# Designing an antibody Fv against a sigma factor 70 region 4 domain

The target is the RNA polymerase sigma factor 70 region 4 type 2 domain-containing protein of Arcobacter sp. FWKO B.

Target sequence: MAVLDITGAVASNIKILQGELKNEKELIEVLKKRLTKKEFKVFVAMEEGIDESKIADMVKMDEDGVAETYQTVIKKLNQEKLKQELTL

Starting heavy (HC) and light (LC) chains, each numbered sequentially: VH: EVQLVQSGAEVKKPGESLKISCKGSGYDSRLYDIGWVRQMPGKGLEWMGVINVYTSFTRYSPSFQGQVTISADKSISTAYLQWSSLKASDTAMYYCARYPGYSLSSSKSDYETVWGKGTTVTVSS VL: QSVLTQPPSASGTPGQRVTISCSGSSSNVGDYYVYWYQQLPGTAPKLFIYRNNKRASGVPDRFSGSKSGTSASLAISGLRSEDEADYYCAAWDSSTGSGVFGTGTKVTVL

Predicted structure:
């Protein structure tokens, strides 16, 4: 089973990251707590490079819904509150 | 501006070790993975593996798992490809490539892979 | 090792349209974005098409990509002598957890 570098994916989508991200296990726990189940699935699938049309089918949305969900995740990742929870 | 500078050509004998490098500059290493690609003389491109220089997260193609080591030194933005015991069949051009971090933001819409110029490795008796 | 199958060669005269196929499976071309690289003789590859059908910066609009099912295609319209190169498709492959390149197509301008 393919395993995404979730730490790298999070780091690459935060505009200003000060400090270091938590270890992978703790990072995933924070993400699952603060993202909806669909938001988490969309984020992981998008960062893995899965075709948007396939993601739409996987999460039972249209492609516009997938894109909107992904942008919501990116916005959340750049909020200071969440950044503080994601870092050591 | 964005550059990947690879170490110079190598001429080696079978059984010798080798570590070649790929130094990135002009970009934020958190945003990109560094991949290694082999091209044997007159042959096509082969995906070897990838590393995130920031996290050291590494993936290998099944064909190269256990055959090479991919590593990084984030303090100097450098990725490495390493053999403990070279074979004549390791004779090839080795490219490093910077893969974009994945995002829908307009600043990353190009998803452009930037390639180093390659390192020629010749392994012969 | 997984590989995406491409014709070994394709040719045309200046001004003609040339297409290059890329045959994969559901675990790669079917589920993942397809990328196309041009490699001029003696040089490193260069990204031409990303995410199935989007042109990289500076790539002429006569290059186009498409995908249907588990197959992808690169089309070059208005073929020019400078298009003579090797072309590779690429995708992620979930069955191996790795990237995979196509076998490569040499385009010759007659």
């Amino acid at each position: 089973m393919a395993v995404l570098d979730i730490t790298g994916a999070v780091a690459s989508n935060i505009k200003i990251l000060q400090g270091e991200l938590k270890n992978e296990k703790e990072l995933i726990e924070v993400l699952k707590k603060r993202l909806t189940k669909k938001e988490f699935k969309v984020f992981v699938a998008m960062e893995e490079g899965i075709d948007e049309s396939k993601i739409a089918d996987m999460v039972k949305m249209d492609e516009d819904g997938v894109a909107e969900t992904y942008q919501t995740v990116i916005k959340k990742l750049n909020q200071e509150k969440l950044k503080q929870e994601l870092t050591l | 501006e964005v550059q990947l500078v690879q170490s110079g050509a190598e001429v080696k004998k079978p059984g010798e070790s080798l570590k070649i490098s790929c130094k990135g500059s002009g970009y934020d290493s958190r945003l990109y993975d560094i991949g290694w690609v082999r091209q044997m003389p007159g042959k096509g491109l082969e995906w070897m593996g990838v590393i995130n220089v920031y996290t050291s997260f590494t993936r290998y193609s099944p064909s190269f798992q256990g055959q090479v080591t991919i590593s990084a030194d984030k303090s100097i933005s450098t990725a490495y490809l390493q053999w403990s015991s070279l074979k004549a069949s390791d004779t090839a051009m080795y490219y490093c490539a910077r893969y974009p971090g994945y995002s829908l933001s307009s600043s990353k819409s190009d998803y452009e892979t930037v390639w180093g110029k390659g390192t020629t490795v010749t392994v012969s008796s | 090792q997984s590989v995406l199958t491409q014709p070994p060669s394709a040719s045309g005269t200046p001004g003609q349209r040339v297409t290059i196929s890329c045959s994969g499976s559901s675990s790669n071309v079917g589920d993942y974005y397809v990328y196309w690289y041009q490699q001029l003789p003696g040089t490193a590859p260069k990204l031409f098409i990303y995410r199935n059908n989007k042109r990289a910066s500076g790539v002429p609009d006569r290059f186009s990509g498409s995908k249907s099912g588990t197959s992808a295609s690169l089309a070059i319209s208005g073929l020019r002598s400078e298009d003579e190169a090797d072309y590779y498709c690429a995708a992620w492959d979930s069955s191996t957890g790795s990237g995979v390149f196509g076998t490569g197509t040499k385009v010759t301008v007659l």

All structures and outcomes here are computed predictions, untested by experiment.

## CDR-H2 and other loop positions

Round 1. HC T55, in CDR-H2, hydrogen-bonds to target D5 and packs against target T7. How does HC T55K alter the interaction?

Prediction: It is diminished. Lysine only grazes the target, and HC Y54 loses its packing with target A11. The long side chain probably fits poorly, despite the acid nearby.

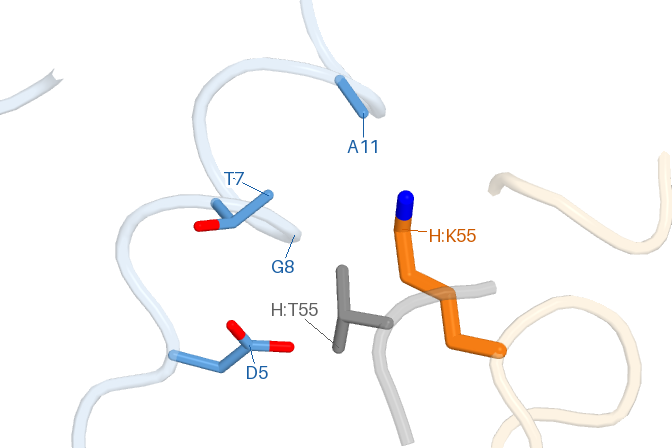
HC T55K near target D5, T7, G8 and A11, with the old side chain gray, the new one orange and target residues blue. Each close-up shows one of several predicted models, with close polar atoms joined by dashes; the description keeps to bonds found in a majority of the models.

Round 2. HC Y54 rests on target A11, HC S103 (CDR-H3) hydrogen-bonds to target N13, and LC Y32 (CDR-L1) covers target G49 and I50. With HC Y54L + HC S103D + LC Y32F, does binding drop?

Prediction: Yes, it drops. Phenylalanine preserves the packing, but leucine hardly reaches target A11 and aspartate finds no stable partner. The HC losses are plausible causes, though neither is isolated.

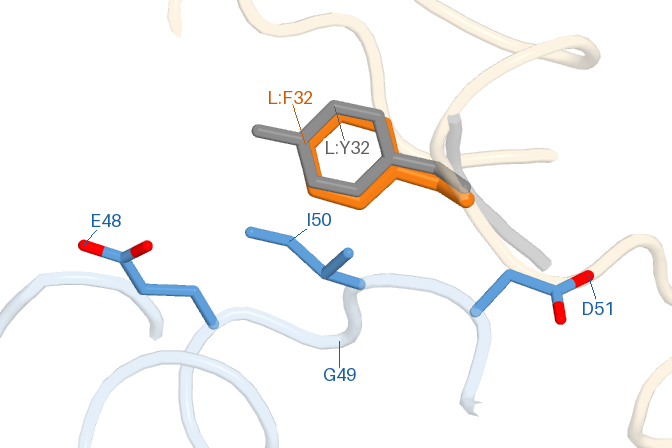
LC Y32F beside target E48 through D51.

Round 3. Does HC T55I, replacing the threonine that touches target D5 and T7, strengthen binding?

Prediction: No, binding gets weaker. Isoleucine keeps the target T7 packing but cannot hydrogen-bond to D5, and HC Y54 again leaves target A11. Threonine's branched shape alone seems insufficient.

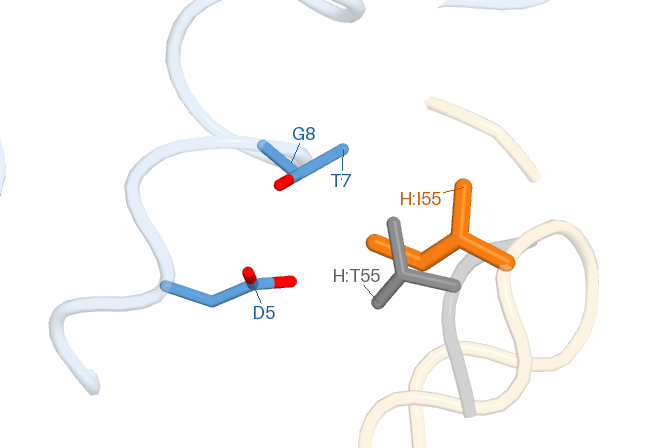
HC T55I beside target D5, T7 and G8.

Round 4. HC T55 touches target D5 and T7, HC K108 (CDR-H3) grazes target S12, and LC R51 (CDR-L2) forms a salt bridge with target E52. Does HC T55N + HC K108T + LC R51N reduce binding?

Prediction: Yes, it reduces it. Asparagine at HC 55 keeps the target D5 bond without the T7 packing, and the other two positions lose contact. Blame cannot be assigned, but threonine may suit HC 55 because it both bonds and packs. The starting design remains the baseline.

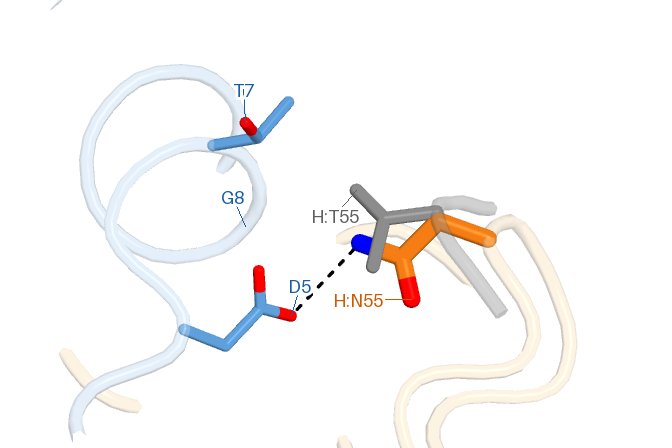
HC T55N beside target D5, T7 and G8.

## CDR-H3 and the light-chain loops

Round 5. HC G101, in CDR-H3, has no lasting target contact. How would HC G101R change engagement?

Prediction: It strengthens engagement. Arginine hydrogen-bonds to the backbone of target D5 and packs against target G8, probably filling space that glycine leaves empty. The swap joins the baseline.

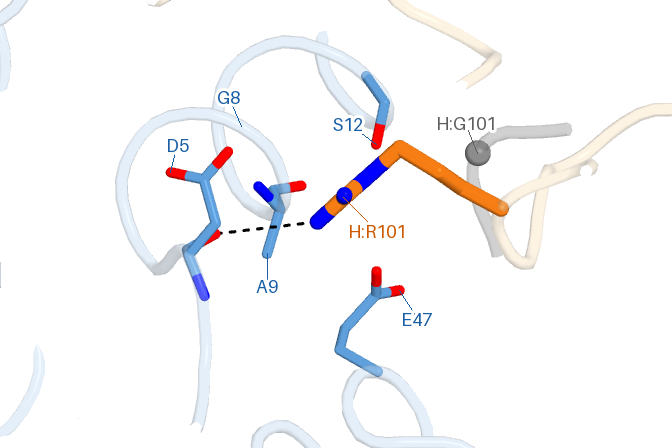
HC G101R near target D5, G8, A9, S12 and E47.

Round 6. LC W92, in CDR-L3, only brushes target V3. What is the impact of LC W92L on binding strength?

Prediction: Binding strength increases, and the swap is kept. Leucine merely grazes target E48, while LC Y32 loses its hydrogen bond and packing there. These contacts do not explain the gain.

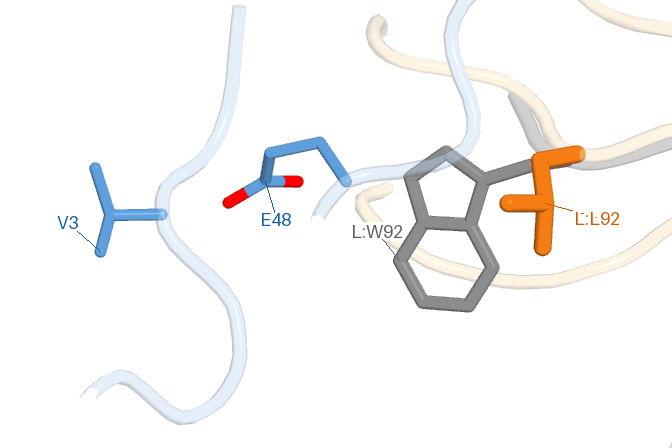
LC W92L near target V3 and E48.

Round 7. HC S29 (CDR-H1) and LC G30 (CDR-L1) have no steady contacts. LC D31 makes a salt bridge with target K54 and a backbone-to-backbone hydrogen bond with target D51. How does HC S29I + LC G30D + LC D31L alter the interaction?

Prediction: It is enhanced, and all three swaps enter the baseline. LC D30 takes over the salt bridge, while LC L31 keeps the backbone bond and packs against target I50 and K54. HC I29 makes no steady contact. Moving the charge may free position 31 for hydrophobic packing, though no swap is tested alone.

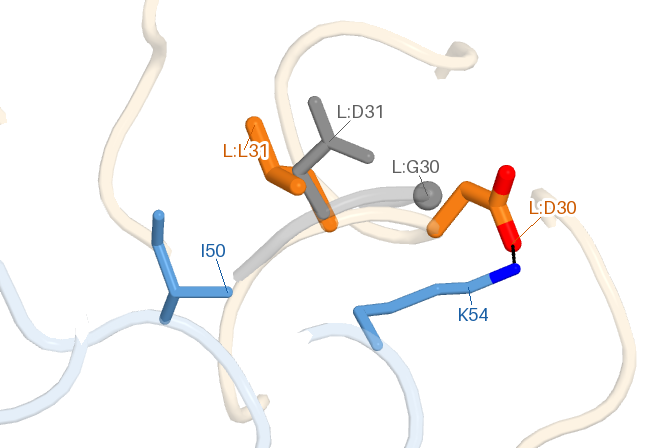
LC G30D + LC D31L beside target I50 and K54.

Round 8. In this baseline, HC R101 binds target D5 through both a backbone hydrogen bond and a salt bridge, and packs against target G8. With HC R101H, does binding drop?

Prediction: No, it holds steady. Histidine only skims target G8 and S12, so the D5 bonds appear dispensable. The baseline keeps arginine.

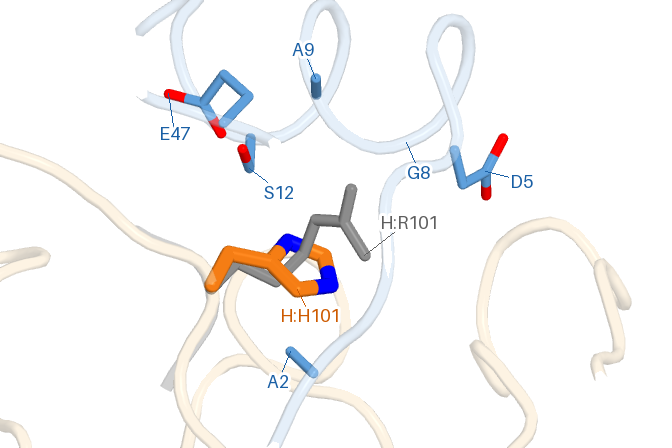
HC R101H near target D5, G8, A9 and S12.

Round 9. LC Y33, in CDR-L1, lies against target D51 and hydrogen-bonds to the backbone of target E52. Does LC Y33T strengthen binding?

Prediction: No, binding gets weaker. Threonine retains the packing but loses the bond, probably because its hydroxyl cannot reach as far.

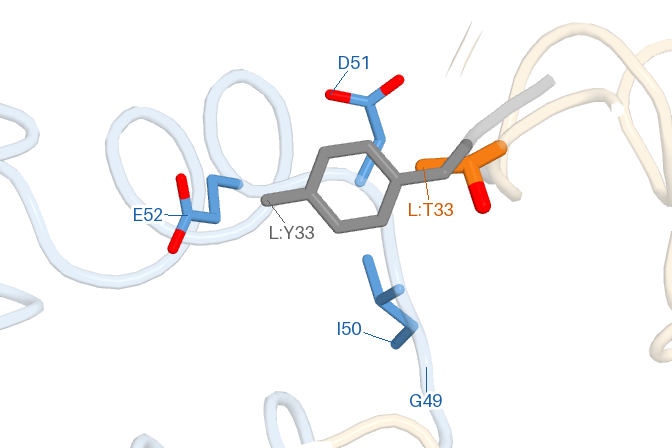
LC Y33T beside target G49 through E52.

Round 10. Does HC R101K, replacing the arginine that touches target D5 and G8, reduce binding?

Prediction: No, binding holds. Lysine lightly touches target D5, G8 and S12. Together with histidine, this suggests that a sizeable polar side chain matters more than particular bonds. Arginine stays.

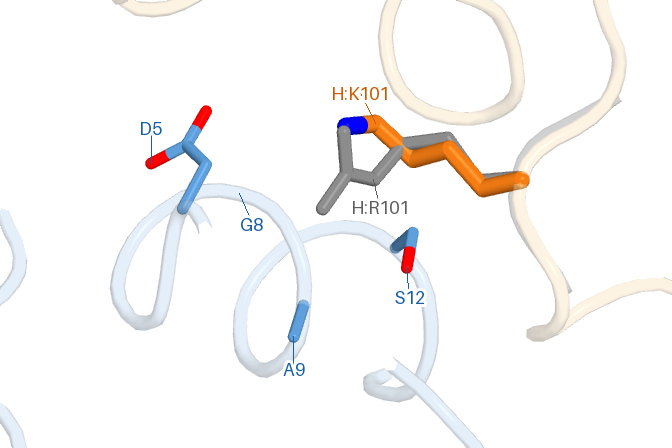
HC R101K near target D5, G8, A9 and S12.

Round 11. HC L31 (CDR-H1) packs against target S12. In CDR-H3, HC Y102 now grazes target M46 and E47, and HC S103 grazes target N13 and Y70. How would HC L31Q + HC Y102N + HC S103A change engagement?

Prediction: It leaves engagement about the same. Glutamine bonds to the backbone of target S12, asparagine to those of target A2, E47 and E48, and alanine packs against target M46, E47 and Y70. The new bonds may only repay the cost of displacing water. The swaps are not kept.

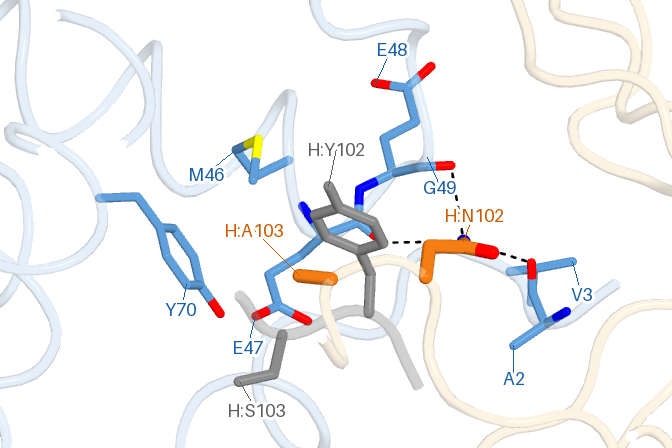
HC Y102N + HC S103A near target A2, M46 through G49, and Y70.

Round 12. HC R101 engages target D5 and G8, LC Y32 covers target G49 and I50, and LC S95 (CDR-L3) brushes target M1. What is the impact of HC R101F + LC Y32W + LC S95F?

Prediction: Binding strength decreases sharply. HC F101 only grazes target E48, LC W32 extends its packing to that residue, and LC F95 has no steady contact. Three bulky rings may suit this acidic surface poorly, but their effects cannot be separated.

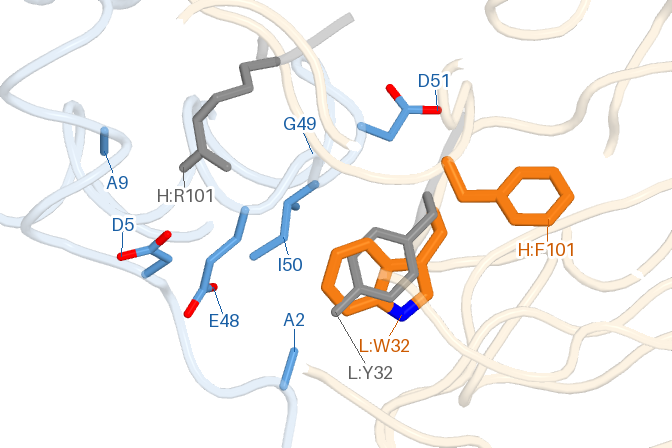
HC R101F + LC Y32W near target D5, A9 and E48 through D51.

## Around the target's later helices

Round 13. HC L104, in CDR-H3, packs against target M46, E52, A67 and Y70. How does HC L104A alter the interaction?

Prediction: It is essentially unaltered. Alanine loses those contacts, while HC D33 and HC W47 gain others at the target's N-terminus, which may compensate. Leucine stays.

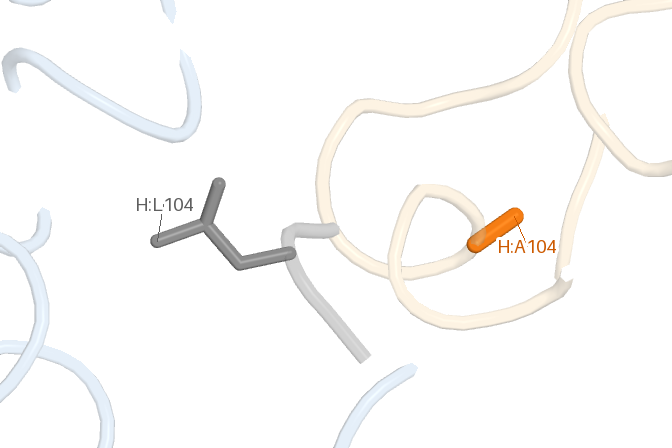
HC L104A with the old binder laid onto the new pose, and no target residue close enough to draw.

Round 14. LC L31 packs against target I50 and K54 and bonds to the backbone of target D51. With LC L31F, does binding drop?

Prediction: No, it holds steady. Phenylalanine keeps these contacts and also reaches target M58. Either hydrophobic side chain seems adequate, and the baseline is unchanged.

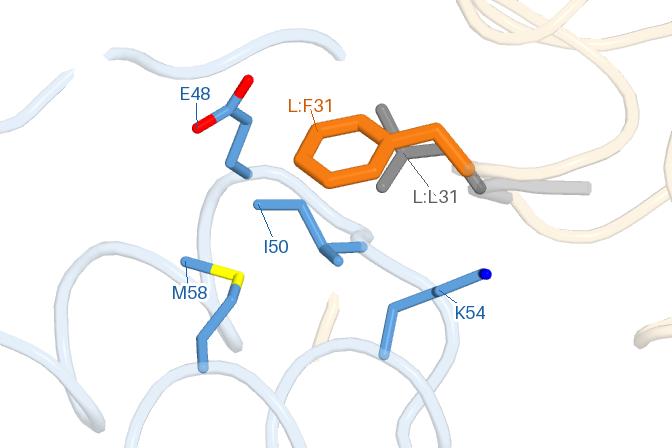
LC L31F near target E48, I50, K54 and M58.

Round 15. LC Y32 covers target G49 and I50, LC Y33 contacts target D51 and E52, and LC S95 brushes target M1. Does LC Y32F + LC Y33S + LC S95G strengthen binding?

Prediction: No, binding gets weaker. Phenylalanine keeps the packing, glycine has no steady contact, and serine loses the bond to target E52. Shortening LC 33 is the likeliest cause, given round 9.

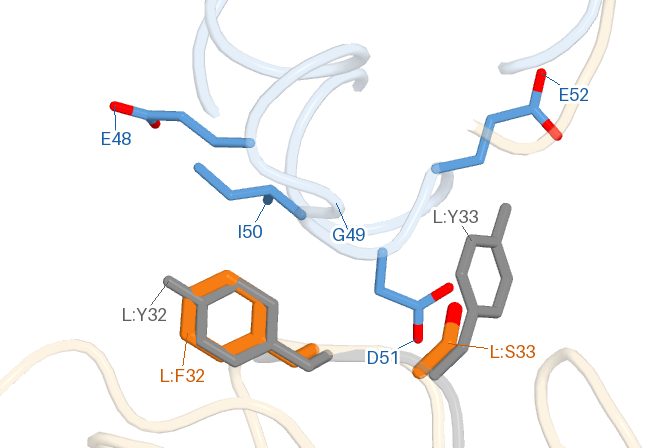
LC Y32F + LC Y33S beside target E48 through E52.

Round 16. HC S105, in CDR-H3, lightly touches target Q71. Does HC S105N reduce binding?

Prediction: No, binding holds. Asparagine makes similarly faint contact, suggesting a peripheral position. The swap is not kept.

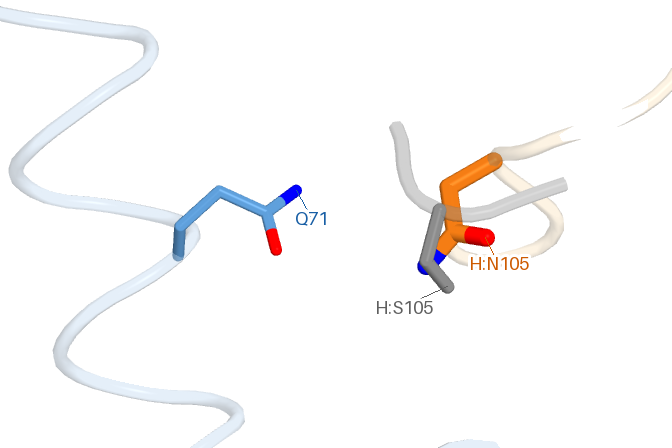
HC S105N beside target Q71.

## The interface as a whole

The best design is the baseline from round 7, carrying HC S29I + HC G101R + LC G30D + LC D31L + LC W92L. Its interface is confidently modelled, and its predicted binding is far better than the start's.

Final sequences: VH: EVQLVQSGAEVKKPGESLKISCKGSGYDIRLYDIGWVRQMPGKGLEWMGVINVYTSFTRYSPSFQGQVTISADKSISTAYLQWSSLKASDTAMYYCARYPRYSLSSSKSDYETVWGKGTTVTVSS VL: QSVLTQPPSASGTPGQRVTISCSGSSSNVDLYYVYWYQQLPGTAPKLFIYRNNKRASGVPDRFSGSKSGTSASLAISGLRSEDEADYYCAALDSSTGSGVFGTGTKVTVL

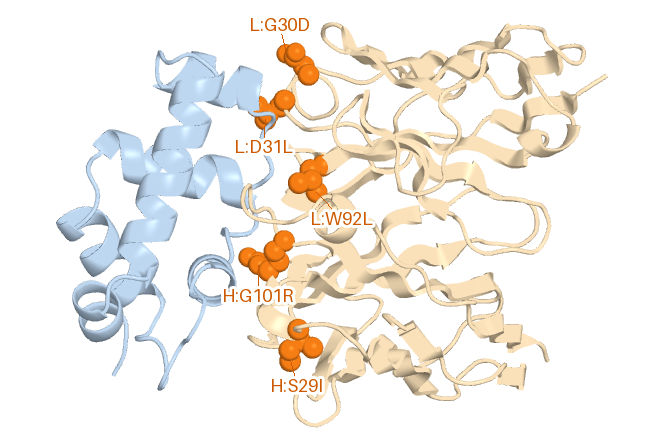
The final complex, with the target pale blue, the binder pale orange and side chains that differ from the start as orange spheres.

The predictions favor a grip on two patches. Around target D5, T7 and G8, they favor threonine at HC 55, with HC Y54 resting on target A11, and a sizeable polar residue at HC 101, whether arginine, lysine or histidine.

Along target G49 to K54, they favor an acid at LC 30 paired with leucine or phenylalanine at LC 31, and tyrosine at LC 33. LC Y32 supplies packing, while LC R51 and LC K67 meet target E52 and D51 with opposite charges. Leucine is preferred to tryptophan at LC 92, for unclear reasons.

The predictions argue against lysine or isoleucine at HC 55, short residues at LC 33, and the combined aromatic swaps at HC 101, LC 32 and LC 95. Extra contacts alone do not ensure a computed gain.